# Side-chain replacements in a minibinder against a Vibrio TerD family protein

The surface that the binder covered on its target, a TerD family protein from Vibrio, was formed by two separate stretches of chain. One ran from a strand through loops and a short helix, carrying an aspartate near several aromatic residues. The other was the C-terminal helix and its tail.

Target sequence: MAINLEKGSSINLNKVEPALTKLKLGLGWDLLANEPPLDLDCSIFICSNDAQQQPKLISDSHFVFYNNLKCPQNAVVHEGDNRTGEGDGDDEVIHIDLPNVDPKATELSIFVTIHNDQGSFSKVNTSYIRLYNELSGNLIAEYRLGQEFANESAVQFGSLVRNGSEWSFHAVGAGYQLGLGDIVAGYQ

Starting minibinder, 66 residues: QRNFTALRYFAANGSIEALDELFEKYAERGITDPDDFLAESPYFEPVKDDPEFRKRLEELAREARQ

A model of the two together, with the target as the first chain:
């Protein structure tokens, strides 16, 4: 049975899903009634900590988004536009080969932003991130957000945090009134 | 001033001001050829043949050779 996460909670993925190697992130959303389609983009910031213990992108290649679908060694792969999107469940899919993630990486920060347009999450009824064991197909956990983001244009859903050989997912749910480029500036 | 990631993002996504600024940073490092500029990051693959992007990049390279 999948674990439903609350804001601020965390889960050790390797303890609840023994032998986990390939993680799949599925992100999806529903709009409020009568809203036109809205494109949200998922981005992964593959980070190490700076001297002030703040997560910073390891390099521009470690920023995985629609203009850079794969990080070095392909440990994190964004599916991009090769999905249909119509009635298929998850709207955005990211594949992560956890053992192959850059050894310097301590955190993978997971953001969703509004594609190309002025807009806000106020039009989003509910959204989620689901964590799957890709090899077994098991749904490990889900973190769902409601309508708490009135003027925000970006949300950090969570972070994958490494401790030794194990990974935990931290449910963050933090909203920002920033576009993706400005968020990136905070990680450099 | 070590990180150019945001500047690369904006340049690849339609900001001429970001492209101009990024080119100046690359030129300070000796990178002034358009093809070398484009090879520095995968961000530019979707736009490398965009006429407006390519036109501005070649103008900047031409100015740097003077």
């Amino acid at each position: 049975m999948a674990i439903n996460l609350e804001k601020g909670s965390s889960i050790n993925l390797n303890k609840v899903e023994p032998a986990l190697t390939k993680l799949k992130l599925g992100l999806g959303w529903d709009l409020l009634a009568n809203e036109p389609p809205l494109d949200l983009d998922c981005s992964i910031f593959i980070c190490s900590n700076d001297a002030q213990q703040q997560p910073k992108l390891i390099s521009d290649s470690h920023f995985v988004f629609y203009n850079n679908l794969k990080c070095p060694q392909n440990a994190v792969v964004h599916e991009g536009d090769n999905r249909t999107g119509e009635g298929d469940g998850d709207d955005e899919v990211i594949h992560i080969d956890l053992p192959n993630v850059d050894p310097k990486a301590t955190e993978l920060s997971i953001f969703v932003t509004i594609h190309n347009d002025q807009g806000s999450f106020s039009k989003v009824n509910t959204s989620y991130i689901r964590l799957y064991n890709e090899l077994s197909g098991n749904l490990i956990a889900e973190y769902r957000l409601g309508q708490e983001f009135a003027n925000e244009s970006a949300v950090q859903f969570g972070s994958l945090v490494r401790n030794g050989s194990e990974w935990s997912f931290h449910a963050v749910g933090a909203g920002y009134q920033l576009g993706l480029g400005d968020i990136v500036a905070g990680y450099q | 001033q070590r990180n150019f990631t945001a500047l690369r993002y904006f340049a690849a996504n339609g900001s001429i001001e970001a492209l101009d600024e990024l080119f100046e940073k690359y030129a300070e490092r000796g990178i002034t050829d358009p093809d070398d500029f484009l090879a520095e990051s995968p961000y530019f693959e979707p736009v490398k043949d965009d006429p407006e992007f390519r036109k501005r990049l070649e103008e900047l390279a031409r100015e740097a050779r003077q």

All structures were predicted, and each outcome came from comparing computed interfaces, with nothing measured.

In the starting model, the binder's first helix lay across both stretches, reaching from target Leu57, Asp60, Phe63 and Phe65 to the segment between Leu180 and Gln188. A binder loop comprising Ser41, Pro42 and Tyr43 met the first stretch. Each trial was built on, and compared with, the best design so far, called the baseline.

## Trial 1: F10L

The model suggested that F10L left affinity for the target lower than before. Binder Phe10, in the first helix, had rested against target Gly181, and the leucine variant could not be placed reliably. Glycine leaves the backbone exposed, and a flat ring may have covered that spot better than a branched aliphatic group.

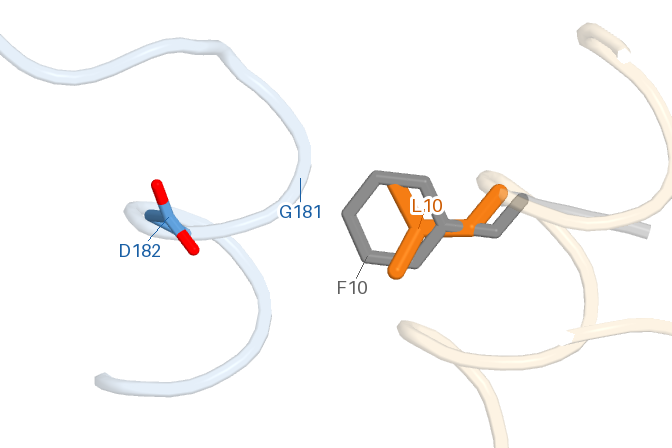
F10L is shown beside target Gly181 and Asp182, with the old side chain in gray, the new one in orange and target residues in blue. Each close-up shows one of several predicted models, with close polar atoms joined by dashes; the text counts only contacts that most of the models share.

## Trial 2: N3G+R8E

The N3G+R8E variant, set against the baseline, was a weaker predicted binder. Asn3, in the binder's N-terminal loop, had touched target Gln188, while Arg8 in the first helix had formed a salt bridge with target Asp60. The variant's position was uncertain. Glutamate may have repelled Asp60, or glycine may have loosened the loop, but the trial could not separate these effects.

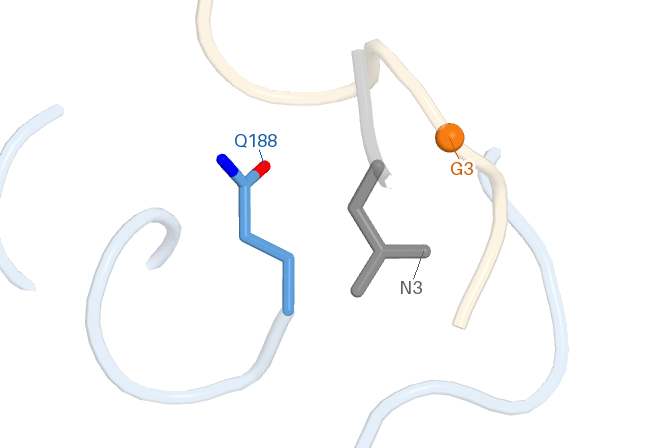
N3G is shown near target Gln188, with the variant laid onto the baseline's pose.

## Trial 3: Y43Q

The short version for Y43Q was much worse predicted binding. Tyr43 in the binder loop had lain against target Asp60, Phe63, Phe65 and Asn68 and hydrogen-bonded to the Asp60 backbone. No dependable complex emerged with glutamine, whose polar amide was probably a poor partner for the phenylalanine rings.

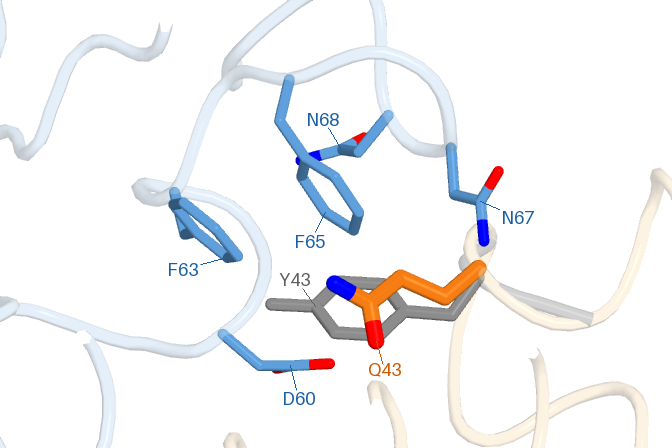
Y43Q is overlaid on the baseline's pose among target Asp60, Phe63, Phe65 and Asn68.

## Trial 4: R2V+Y9F

The computed binding call for R2V+Y9F was a loss. Binder Arg2, in the N-terminal loop, had only grazed target Ile58. Tyr9 in the first helix had sat against target Phe65, Leu180 and Gly181 and hydrogen-bonded to Tyr66. Removing its hydroxyl was a plausible cause, although the paired replacement and an unresolved binding mode left that unproven.

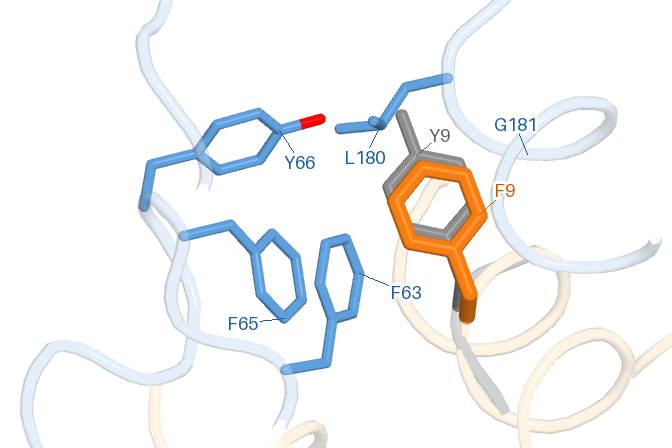
Y9F is shown with target Phe65, Tyr66, Leu180 and Gly181.

## Trial 5: N3Y

When N3Y was introduced into the baseline, predicted binding was weakened. Binder Asn3 had leaned on target Gln188, and the model found no convincing placement with tyrosine. The large ring may have fitted this edge of the interface poorly.

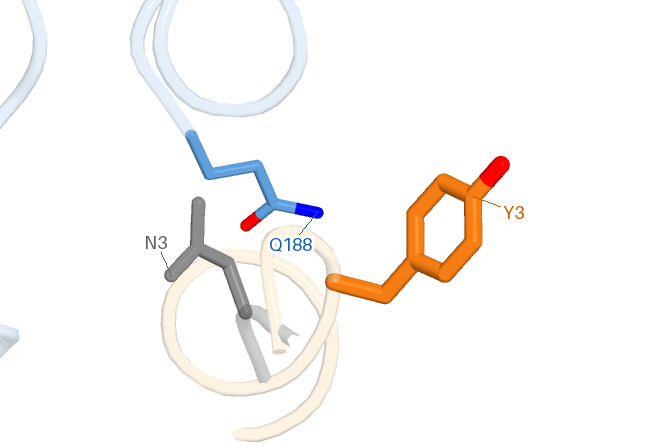
N3Y is superimposed on the baseline's pose next to target Gln188.

## Trial 6: A12V

The model suggested that A12V lowered affinity. Ala12, in the binder's first helix, had made only glancing contact with target Asn67, and the variant had no trustworthy pose. The contacts did not explain the loss, though valine is generally less suited to helices than alanine.

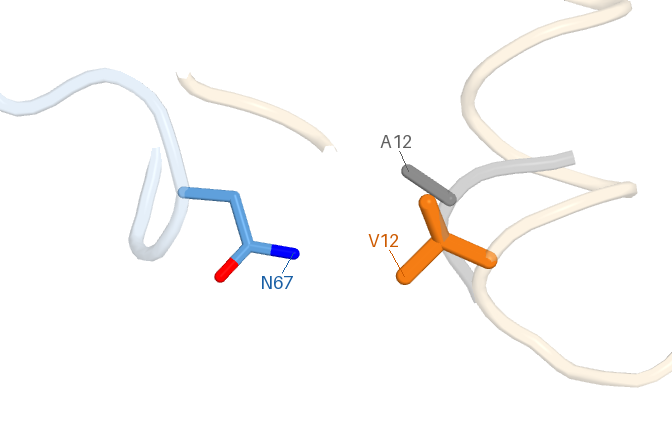
A12V is shown beside target Asn67.

## Trial 7: F10P

Compared with the baseline, the F10P variant was predicted to be a weaker binder. It gave up the ring that had covered target Gly181, and its docking was uncertain. Proline also lacks a backbone amide hydrogen, so it may have disturbed the binder's first helix.

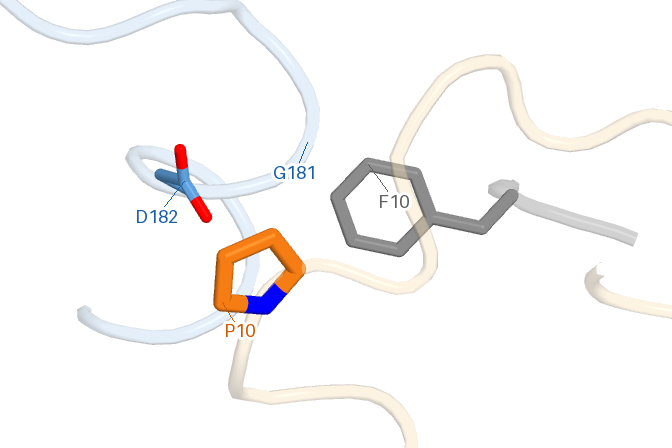
F10P is laid onto the baseline's pose near target Gly181 and Asp182.

## Trial 8: P42Y

For P42Y, the prediction came down to far worse binding. Binder Pro42 had rested on target Asn68, and the variant settled into no clear arrangement. Proline's rigidity may have shaped the loop that presented Ser41 and Tyr43, or tyrosine may simply have been too bulky there.

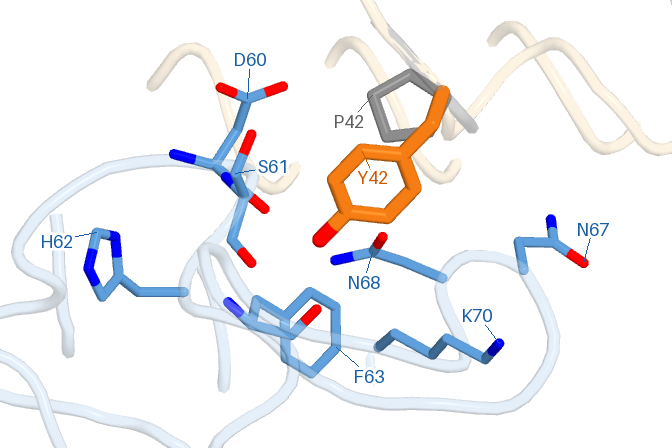
P42Y is overlaid on the baseline's pose with nearby target residues including Asp60, Ser61, Asn67 and Asn68.

## Trial 9: F10I

The predicted binding call for F10I was a loss. With isoleucine in place of the binder ring over target Gly181, the complex could not be modelled with confidence. Together with the leucine and proline results, this implied that hydrophobicity alone was insufficient at position 10.

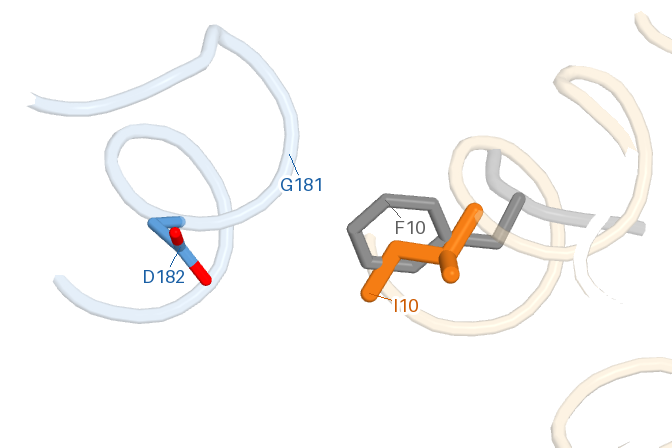
F10I is shown with target Gly181 and Asp182.

## Trial 10: R2K

Introducing R2K left predicted binding essentially unchanged. Binder Arg2 had merely brushed target Ile58, and lysine made no persistent target contact. That fitted a peripheral position where the replacement preserved the charge. The starting design remained the baseline.

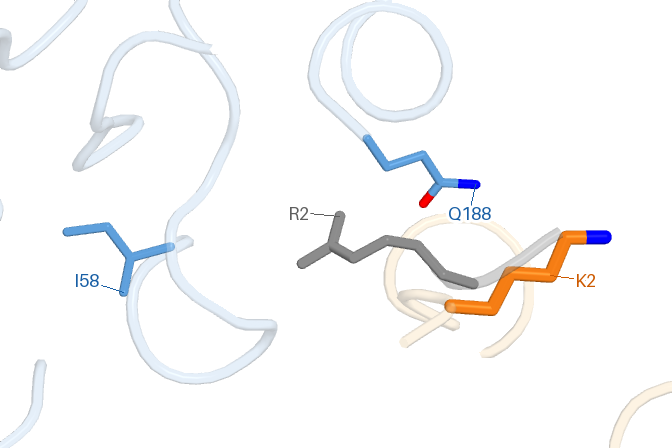
R2K is shown near target Ile58 and Gln188.

## Trial 11: N3L+F10R

The model suggested that N3L+F10R left affinity higher than before. Where binder Asn3 had touched only target Gln188, Leu3 also reached Leu57 and Ser59, giving the target's leucine a nonpolar partner. Binder Arg10 kept the contact that phenylalanine had made with target Gly181, hydrogen-bonded to its backbone and formed a salt bridge with Asp182. Elsewhere, binder Thr5 gained hydrogen bonds to target Asp60, including a backbone bond.

Arginine seemed suited to this spot because its long stem could cover the glycine while its charged tip reached the neighbouring acid. Neither replacement was tested alone, so the credit belonged to the pair, and both entered the baseline.

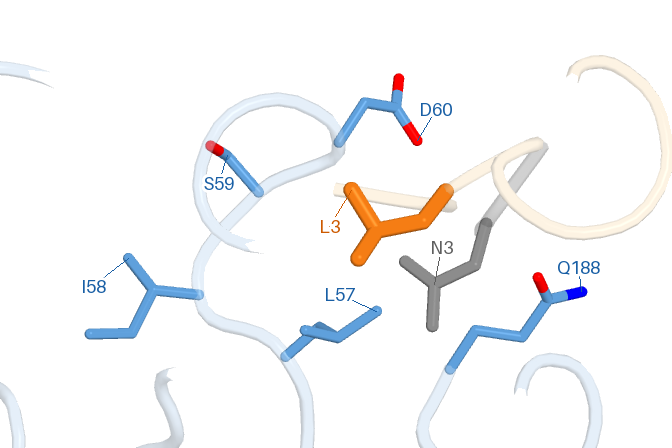
N3L is shown with target Leu57, Ile58, Ser59, Asp60 and Gln188.

## Trial 12: T5N

Set against the new baseline, the T5N variant was a far weaker binder in the model. Thr5, in the binder's first helix, had nestled among target Leu57, Asp60, Phe63 and Val184. It had hydrogen-bonded to Asp60 and made backbone hydrogen bonds with Asp60 and Gln188. The variant yielded no credible pose. Threonine offers both a hydroxyl and a methyl group, and asparagine probably could not match that compact fit to a partly polar, partly hydrophobic site.

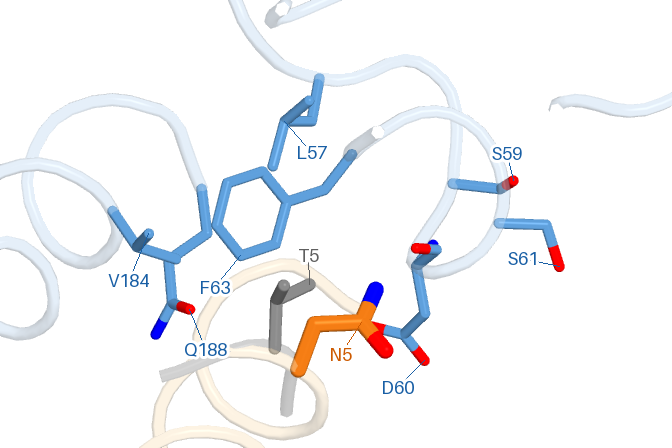
T5N is laid onto the baseline's pose among target Leu57, Asp60, Phe63, Val184 and Gln188.

## Trial 13: Y43L

The short version for Y43L was much better predicted binding. In the baseline, binder Tyr43 had contacted target Phe63, Phe65 and Asn68, with a hydrogen bond to the Asp60 backbone and a backbone hydrogen bond to Asn67. Leu43 gave up those bonds and lay against Asp60 and Phe65.

Other contacts shifted too. Binder Tyr9 reached target Phe63, while binder Ser41 hydrogen-bonded to target Asp60 and Pro42 pressed against it. Binder Leu3 and Thr5 lost contact with target Leu57, and Leu3 also with Ser59. Given the large loss with glutamine, the position appeared to need nonpolar surface more than hydrogen bonding, and the smaller leucine may have let the loop sit closer. Y43L was carried forward.

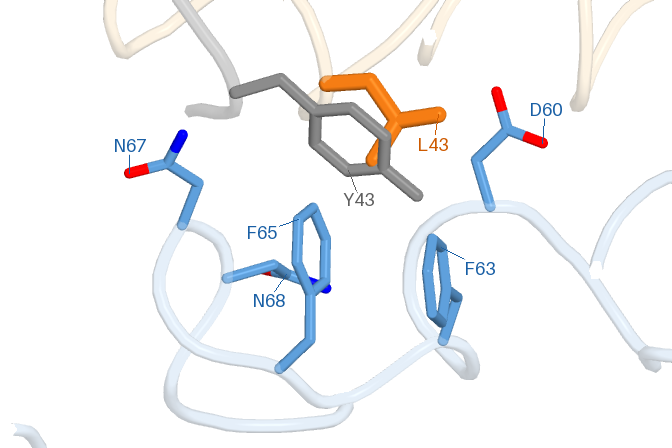
Y43L is shown with target Asp60, Phe63, Phe65, Asn67 and Asn68.

## Trial 14: R8E+Y9F

The computed binding call for R8E+Y9F was a loss. The binder adopted a different pose, in which Glu8 had no lasting target contact to replace arginine's salt bridge with Asp60. Binder Phe9 still met target Phe63, Phe65, Leu180 and Gly181 but lacked the hydrogen bond to Tyr66. Charge repulsion, the missing hydroxyl or both could have been responsible, since neither replacement had been isolated. The baseline was kept.

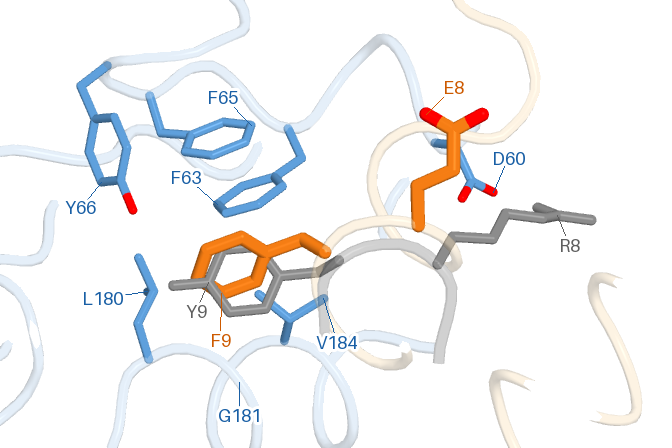
R8E+Y9F is shown with target residues including Asp60, Phe65, Tyr66 and Leu180.

## Trial 15: R8A

When R8A was introduced into the baseline, predicted binding improved. The salt bridge from binder Arg8 to target Asp60 disappeared, and alanine scarcely reached that residue. Binder Leu3 regained target Leu57 and Ser59, and binder Thr5 regained Leu57, although Leu3 lost a backbone hydrogen bond to target Gln188. The salt bridge was evidently dispensable in this background. A small, neutral, helix-favoring residue may have let the N-terminal end settle without putting a negative charge near Asp60. R8A was retained.

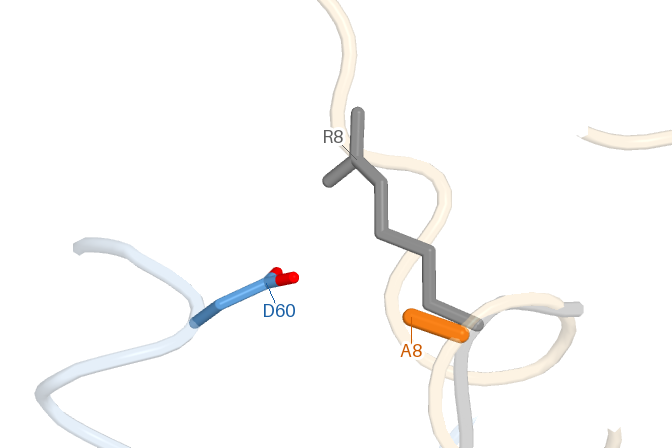
R8A is shown beside target Asp60.

## The final design: N3L+R8A+F10R+Y43L

The best design overall combined N3L+R8A+F10R+Y43L. It was predicted to bind far better than the starting design, and its interface was modelled with confidence.

Final sequence: QRLFTALAYRAANGSIEALDELFEKYAERGITDPDDFLAESPLFEPVKDDPEFRKRLEELAREARQ

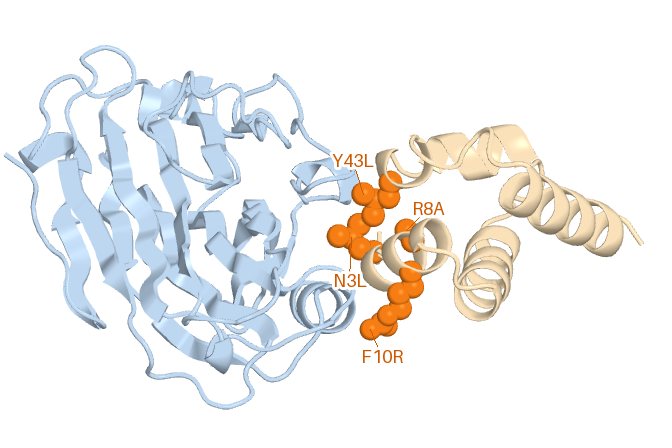
The whole final complex is shown with the target in pale blue, the binder in pale orange and the side chains that differ from the start as orange spheres.

## What the predictions favored

The predictions favored an interface carried by binder positions 5, 9 and 10 in the first helix and 42 and 43 in the loop. Position 5 suited threonine, which bonded to target Asp60 while touching Leu57 and Val184. Position 42 suited proline, and position 43 a medium-sized hydrophobic residue against target Phe63 and Phe65.

On the less direct evidence of paired replacements, they also favored leucine at position 3 against target Leu57, tyrosine at 9 bonded to target Tyr66, and arginine at 10 spanning target Gly181 and Asp182. Position 8 did better with alanine than with a salt-bridging arginine, and position 2 accepted lysine as readily as arginine.

The replacements most strongly disfavored were asparagine at 5, tyrosine at 42 and glutamine at 43. The predictions also argued against tyrosine at 3, valine at 12, and leucine, isoleucine or proline at 10. Glutamate at 8 and phenylalanine at 9 warranted caution, though they, like valine at 2 and glycine at 3, lost only in combination.